# Fitting a minibinder to a head-tail joining protein

How do you cover a patch of nonpolar side chains when charged ones sit right beside it? That is the problem posed by this site on the head-tail joining protein from Pseudoalteromonas. Its helices present alanines, leucines and aromatic rings among acidic groups and a lysine, and our binder has 75 residues with which to meet them.

Here is the target: MNIDQLKANLIEAQQAYHDLLTGQAVVSFVRSGRETRFTQAKKADLKNYIDELETLINGTSQRRRGPARLSL

And here is the starting binder: PSLAERVARELERRGESYERIRARWLRAARGMSEGIAKSILRVRFVKAGVSQEDADRVADQEYEEYLRERERAHQ

Here is the predicted structure of the unmutated complex.
Amino acid sequence: MNIDQLKANLIEAQQAYHDLLTGQAVVSFVRSGRETRFTQAKKADLKNYIDELETLINGTSQRRRGPARLSL
Amino acid sequence: PSLAERVARELERRGESYERIRARWLRAARGMSEGIAKSILRVRFVKAGVSQEDADRVADQEYEEYLRERERAHQ
Repeated sequence: MNIDQLKANLIEAQQAYHDLLTGQAVVSFVRSGRETRFTQAKKADLKNYIDELETLINGTSQRRRGPARLSL
Repeated sequence: PSLAERVARELERRGESYERIRARWLRAARGMSEGIAKSILRVRFVKAGVSQEDADRVADQEYEEYLRERERAHQ
């Protein structure tokens, strides 16, 4: 298991999760019915996957908390 | 015209690139389960304006192609 690979997967999962949370990748709810329920499940799956990746990355090496929290 | 070609043309009209989306996704696909990989690709296509039905179908096709490429590479 390669840490560069873990980080690449984290970036993709975070991007997808963000797009679902902001509604940019979600069809408007209810009108198609089953798709709304599917979208909620996908948010939960991605959240769990992101948590797993962050755990694996932290467990492979301890890095200092970056001074660049947001804007950097 | 294939599904991928139709989706690619739709994306091009919106200023997006099928090939760029696919290439970026492929860099991460190796470390993902089937469900996660398809979900991420579907989300990327829907965000770019592809219908959920087309995004789901093309994500399935791309994952099957990825598996075939991985088997040929045999690692």

Every structure here is predicted, and every change in binding is a computational model's judgment, with nothing measured.

At the start, the binder's helix 3 lays I36, I40 and V43 against the target. Binder R24, on helix 2, and R44, on helix 3, pair with target E12, while helix 4 touches through Q52. Each trial makes one or more swaps in the best design so far, which we will call the template.

## Trial 1: I40M

We begin on helix 3 with I40M, and the variant ranks worse. In the template, I40 rests against target A13, A16 and L46. With methionine, the model cannot place the binder reliably, so we have no new contacts to inspect. Perhaps a long, flexible chain fits this spot less well than a compact, branched one. We keep I40.

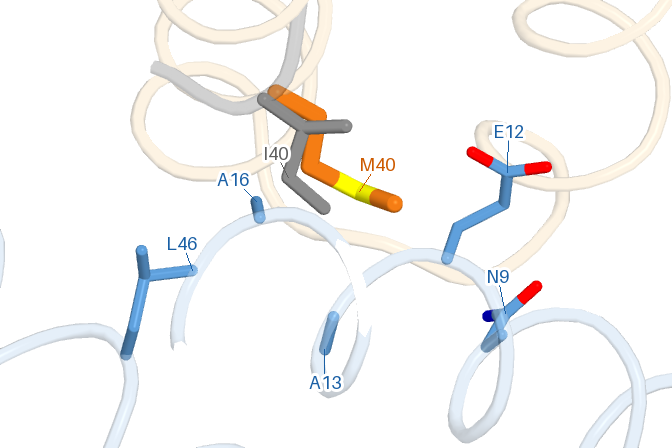
I40M overlaid on the template's pose near target A13, A16 and L46, with the old side chain gray, the new one orange and target residues blue. Dashes in these pictures mark polar contacts in a single prediction; some don't hold up in repeat predictions, and the text doesn't count them.

## Trial 2: R42A

R42A, also on helix 3, is strongly favored by the calculation. Arginine forms a salt bridge with target E35 and touches target F38; alanine keeps only the ring contact. Elsewhere, binder V43 reaches target K42, and binder R24 and S39 gain hydrogen bonds to target Q15 and D45, although binder G31 loses its bond to target Y49. Removing a bulky positive group near the target's lysine may let the helix settle. This becomes the template.

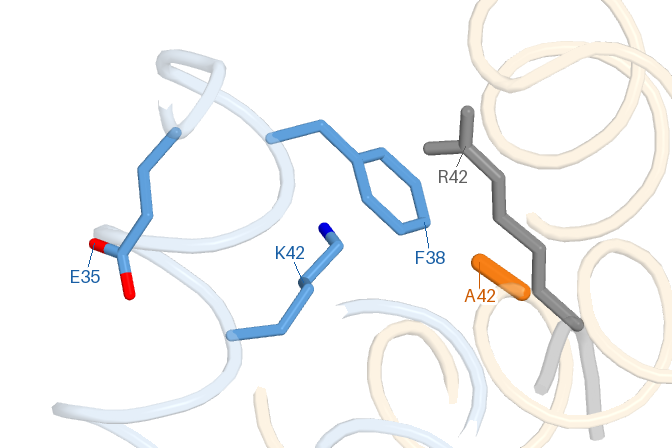
R42A beside target E35, F38 and K42.

## Trial 3: M32N

With M32N, in the loop before helix 3, computed binding goes down. Methionine only grazes target N9, E12 and Y49, whereas asparagine lies against Y49 and hydrogen-bonds to it. But binder I40 loses target A13 and L46, and binder R24 loses target Q15. The new bond plausibly fails to repay those losses, and M32 stays.

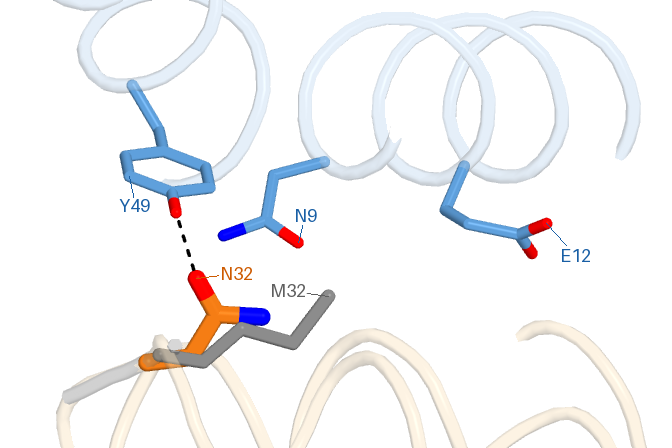
M32N with target N9, E12 and Y49.

## Trial 4: Q52I

On helix 4, Q52I is predicted to be harmful. In the current template, glutamine hydrogen-bonds to target T36 and touches F38. Isoleucine meets target R34, E35 and F38, but its side chain cannot form a hydrogen bond. That loss may outweigh the contacts gained here and elsewhere, so the template stands.

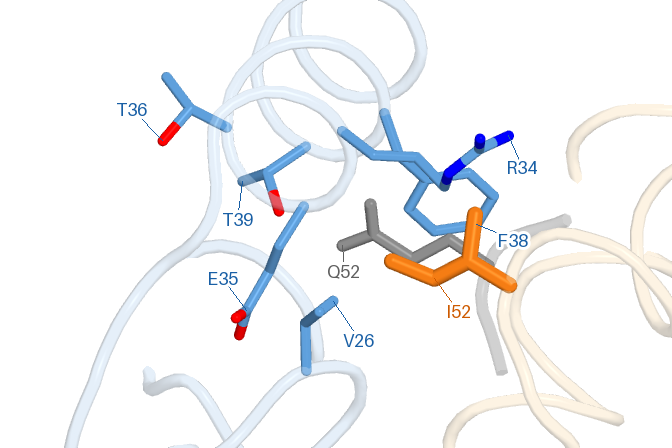
Q52I among target R34, E35, T36 and F38.

## Trial 5: A28H + Q52D

Together, A28H + Q52D rank better. On helix 2, alanine scarcely reaches the target, while histidine leans on target A8 and E12 and hydrogen-bonds to N9. Aspartate at 52 keeps target F38 but gives up T36, and the backbone of binder G31 regains its bond to target Y49. The histidine offers a tempting explanation, but we cannot separate the swaps. Both go forward.

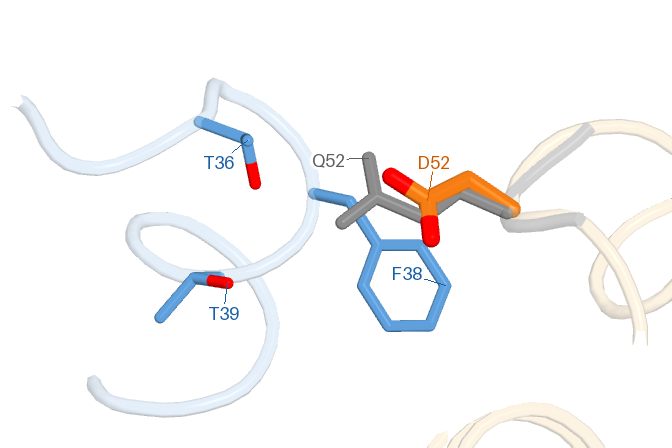
The Q52D swap near target T36, F38 and T39.

## Trial 6: R24Y

Computed binding goes down sharply with R24Y, on helix 2. Arginine's salt bridge to target E12 gives way to hydrogen bonds from tyrosine to E12 and Q15. The position stays in contact, which suggests that a neutral hydroxyl is a poor substitute for a positive charge here. We retain R24.

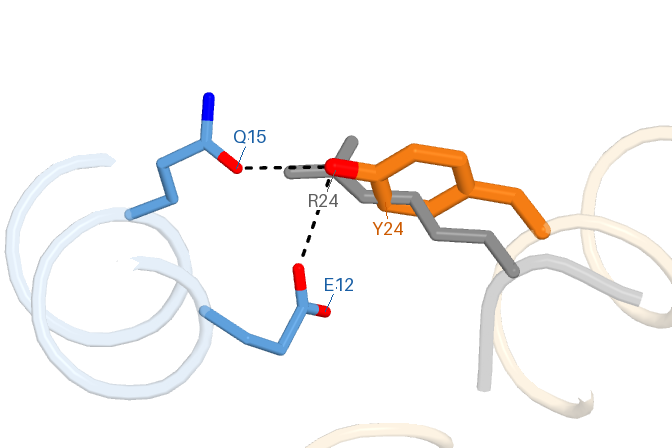
R24Y facing target E12 and Q15.

## Trial 7: G35E + I36F

The variant G35E + I36F, on helix 3, is expected to be a much weaker binder. In the template, G35 just brushes target D45, and I36 sits against target D45 and Y49. The variant has no dependable predicted pose. Glutamate might repel D45, or phenylalanine might crowd the interface, but neither is tested alone. We take neither forward.

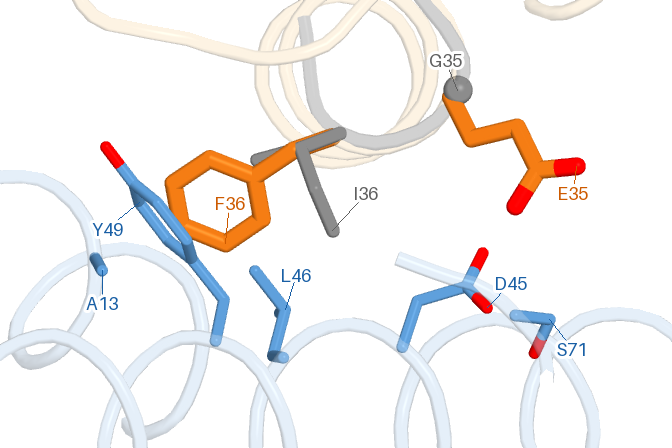
G35E + I36F laid onto the template's pose near target D45, L46 and Y49.

## Trial 8: R24P

R24P is disfavored by the calculation. The salt bridge to target E12 disappears, and proline finds no lasting contact. Binder R44 also loses its pairing with target D19, and binder G31 its bond to target Y49. As with tyrosine, the missing charge is a likely cost, and proline may disturb helix 2 as well. The template is unchanged.

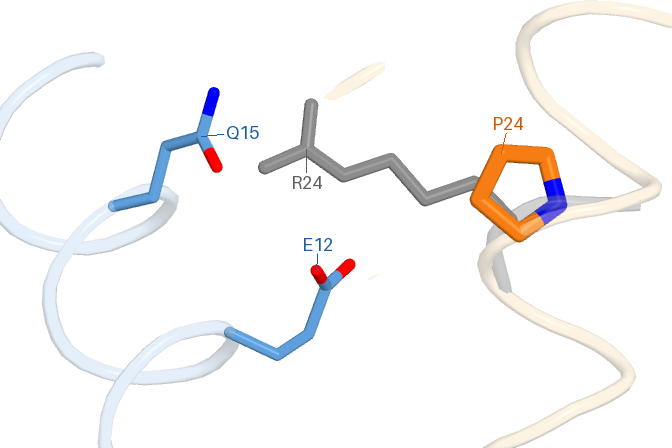
R24P opposite target E12 and Q15.

## Trial 9: S39H + A42I

Back on helix 3, S39H + A42I ranks far worse. Histidine preserves serine's hydrogen bond to target D45 and adds packing against target K42 and D45. Isoleucine, however, lacks alanine's contact with target F38 and only skims K42. Binder I40, V43 and V46 lose touch with target A16, K42 and F38, respectively. Added bulk at either position may unseat the helix, and we leave both swaps behind.

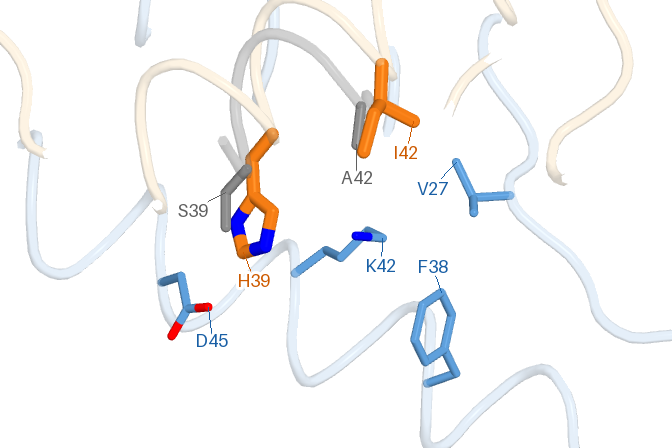
S39H + A42I with target F38, K42 and D45.

## Trial 10: S39Q + D52L

S39Q + D52L is predicted to be very harmful. Glutamine keeps the hydrogen bond to target D45 and presses against target K42 and D45. Leucine holds target F38, as aspartate does, and adds target E35. These contacts do not explain the drop, and we keep the template.

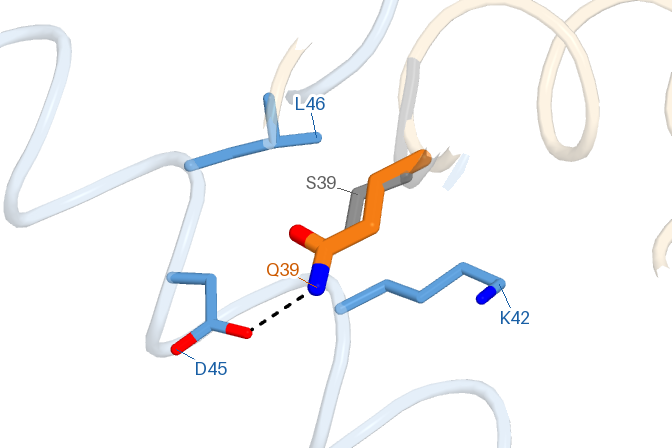
The S39Q swap beside target K42, D45 and L46.

## Trial 11: V43I + D52Q

With V43I + D52Q, computed binding goes up. Isoleucine retains valine's contacts with target A16, L20, F38 and K42 and extends to D19. Position 52 returns to glutamine and still touches target F38, while binder S39 loses its hydrogen bond to target D45. The extra carbon at 43 may fill the site more completely, though either swap could contribute. Both enter the template.

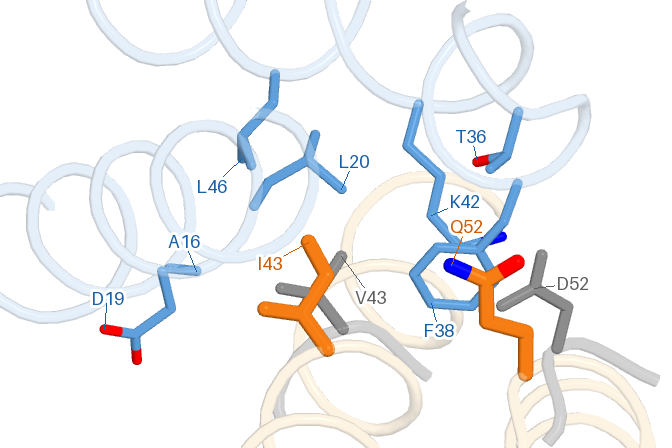
V43I + D52Q among target A16, D19, L20, F38 and K42.

## Trial 12: S39F + Q52E

The calculation disfavors S39F + Q52E. Where serine touches target K42, phenylalanine also reaches target L20 and L46, and residue 52 moves from target F38 to F29. The binder shifts on the surface, and its A42 and I43 both lose target F38. The new packing seems to come at the expense of the existing fit, so neither swap stays.

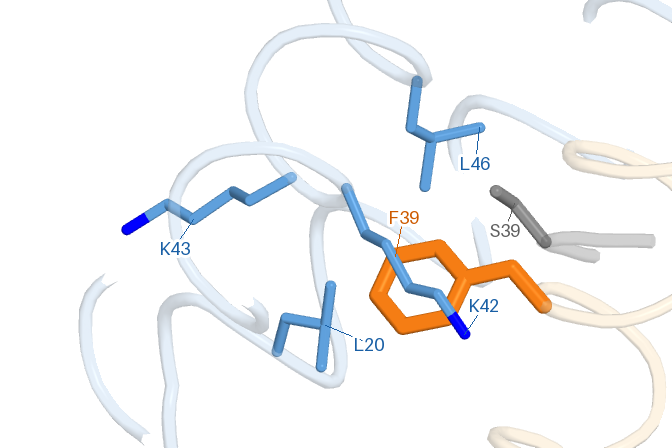
The S39F swap near target L20, K42 and L46.

## Trial 13: I43R + R44Y

Changing neighbors on helix 3, I43R + R44Y ranks far worse. In the template, I43 sits among target A16, L20 and F38, while R44 forms salt bridges with target E12 and D19 and bonds to the E12 backbone. No trustworthy pose emerges for the variant. A charge pushed into a nonpolar patch, the loss of the charge next door, or both could be responsible. We discard the pair.

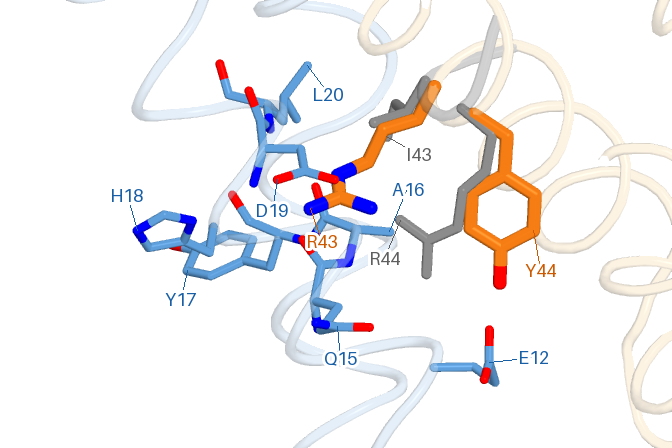
I43R + R44Y superimposed on the template's pose by target E12, A16, D19 and L20.

## Trial 14: Q52V

Q52V gives what is expected to be a much weaker binder. Glutamine touches target F38; valine keeps that contact and adds target R34 and E35, the same partners isoleucine found. A beta-branched, nonpolar side chain may suit this helical position poorly, although the contacts do not account for so large a change. Q52 remains.

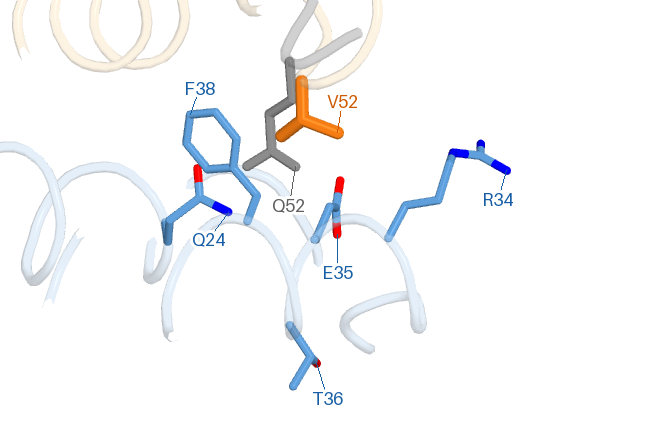
Q52V alongside target R34, E35 and F38.

## Trial 15: I43L

I43L exchanges one isomer for another, and computed binding goes down steeply. Leucine keeps target A16 and L20 but loses D19, F38 and K42. Binder A42 and V46 also come away from target F38, and binder I40 from target A16. Valine and isoleucine both branch next to the backbone and both reach F38, so shape probably matters here. We stay with isoleucine.

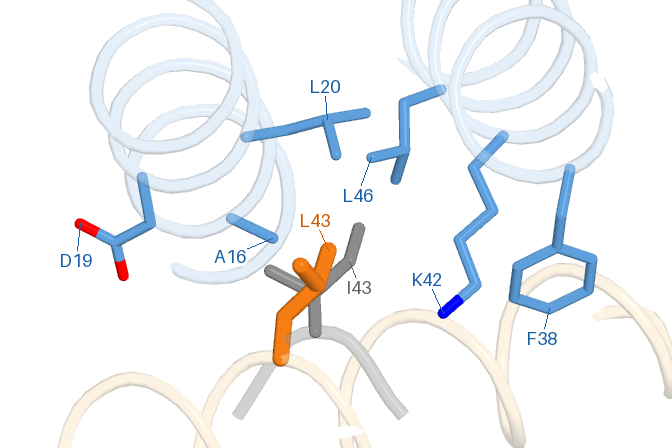
I43L amid target A16, D19, L20, F38 and K42.

## Trial 16: R24M + D56Y

R24M + D56Y is strongly disfavored by the calculation. In the template, R24 pairs with target E12 and hydrogen-bonds to Q15, while D56, on helix 4, pairs with target K42 and touches F38. The variant's placement is uncertain. Both swaps remove a complementary charge, which could explain the result, but we cannot divide the cost between them. Neither is kept.

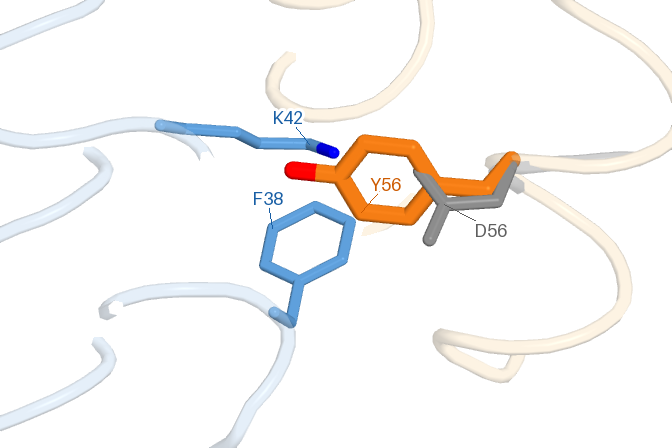
The D56Y swap placed on the template's pose beside target F38 and K42.

## Trial 17: I40G

I40G is predicted to do great harm to binding. Glycine removes the side chain that covers target A13, A16 and L46, and the model finds no convincing arrangement of the complex. The swap probably leaves a cavity and may loosen helix 3. Alongside the methionine result, this suggests a preference for isoleucine's size and shape, and I40 stays.

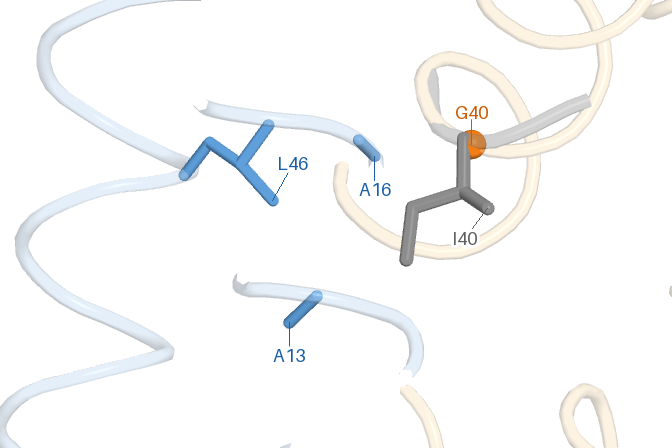
I40G mapped onto the template's pose with target A13, A16 and L46.

## Trial 18: I36T + R44S

The combination I36T + R44S ranks far worse. Binder I36 ordinarily lies against target D45, L46 and Y49, and binder R44 links target E12 and D19. Without a reliable pose for the variant, we can only infer that threonine offers too little nonpolar surface, that serine cannot replace the salt bridges, or both. The template holds.

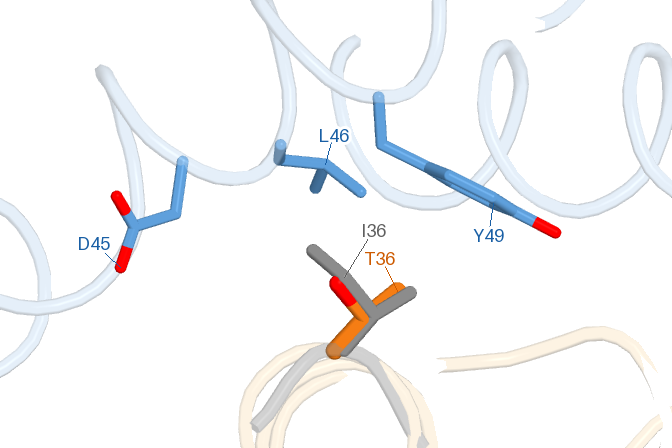
The I36T swap overlaid on the template's pose near target D45, L46 and Y49.

## The resulting design: A28H + R42A + V43I

The best design is the template from trial 11. It differs from the start by A28H + R42A + V43I, with position 52 back at glutamine. It ranks far better than the start, and its interface is predicted with confidence.

Here is its sequence: PSLAERVARELERRGESYERIRARWLRHARGMSEGIAKSILAIRFVKAGVSQEDADRVADQEYEEYLRERERAHQ

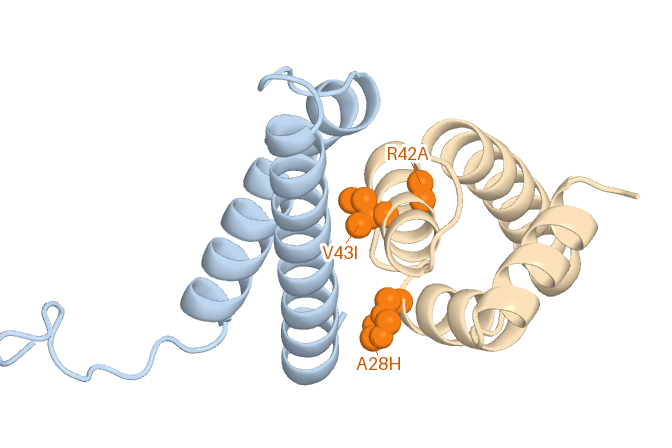
The whole final complex, with the target pale blue, the binder pale orange and the side chains that differ from the start as orange spheres.

So what does this target want? The predictions favor a nonpolar ridge on the binder's helix 3, with isoleucines at 36, 40 and 43 covering target A13, A16, L20, F38, L46 and Y49. Shape appears to count, since methionine at 40 and leucine at 43 both rank lower. Beside the ridge, they favor alanine over arginine at binder position 42. Every variant that enlarges binder S39 ranks lower too, though each carries another swap.

Around that core, the favored design matches charges: binder R24, R44 and K47 face the acidic patch of target E12 and D19, and binder D56 faces target K42. Of these, only R24 is tested alone. The design also keeps M32 against target Y49, places H28 by target N9 and leaves a polar glutamine at 52.

The predictions argue against removing those charges, hollowing out or reshaping the ridge, crowding its edges, or putting valine or isoleucine at 52. Several lower-ranked variants gain contacts at the swapped position, so judge each swap by what happens across the whole interface.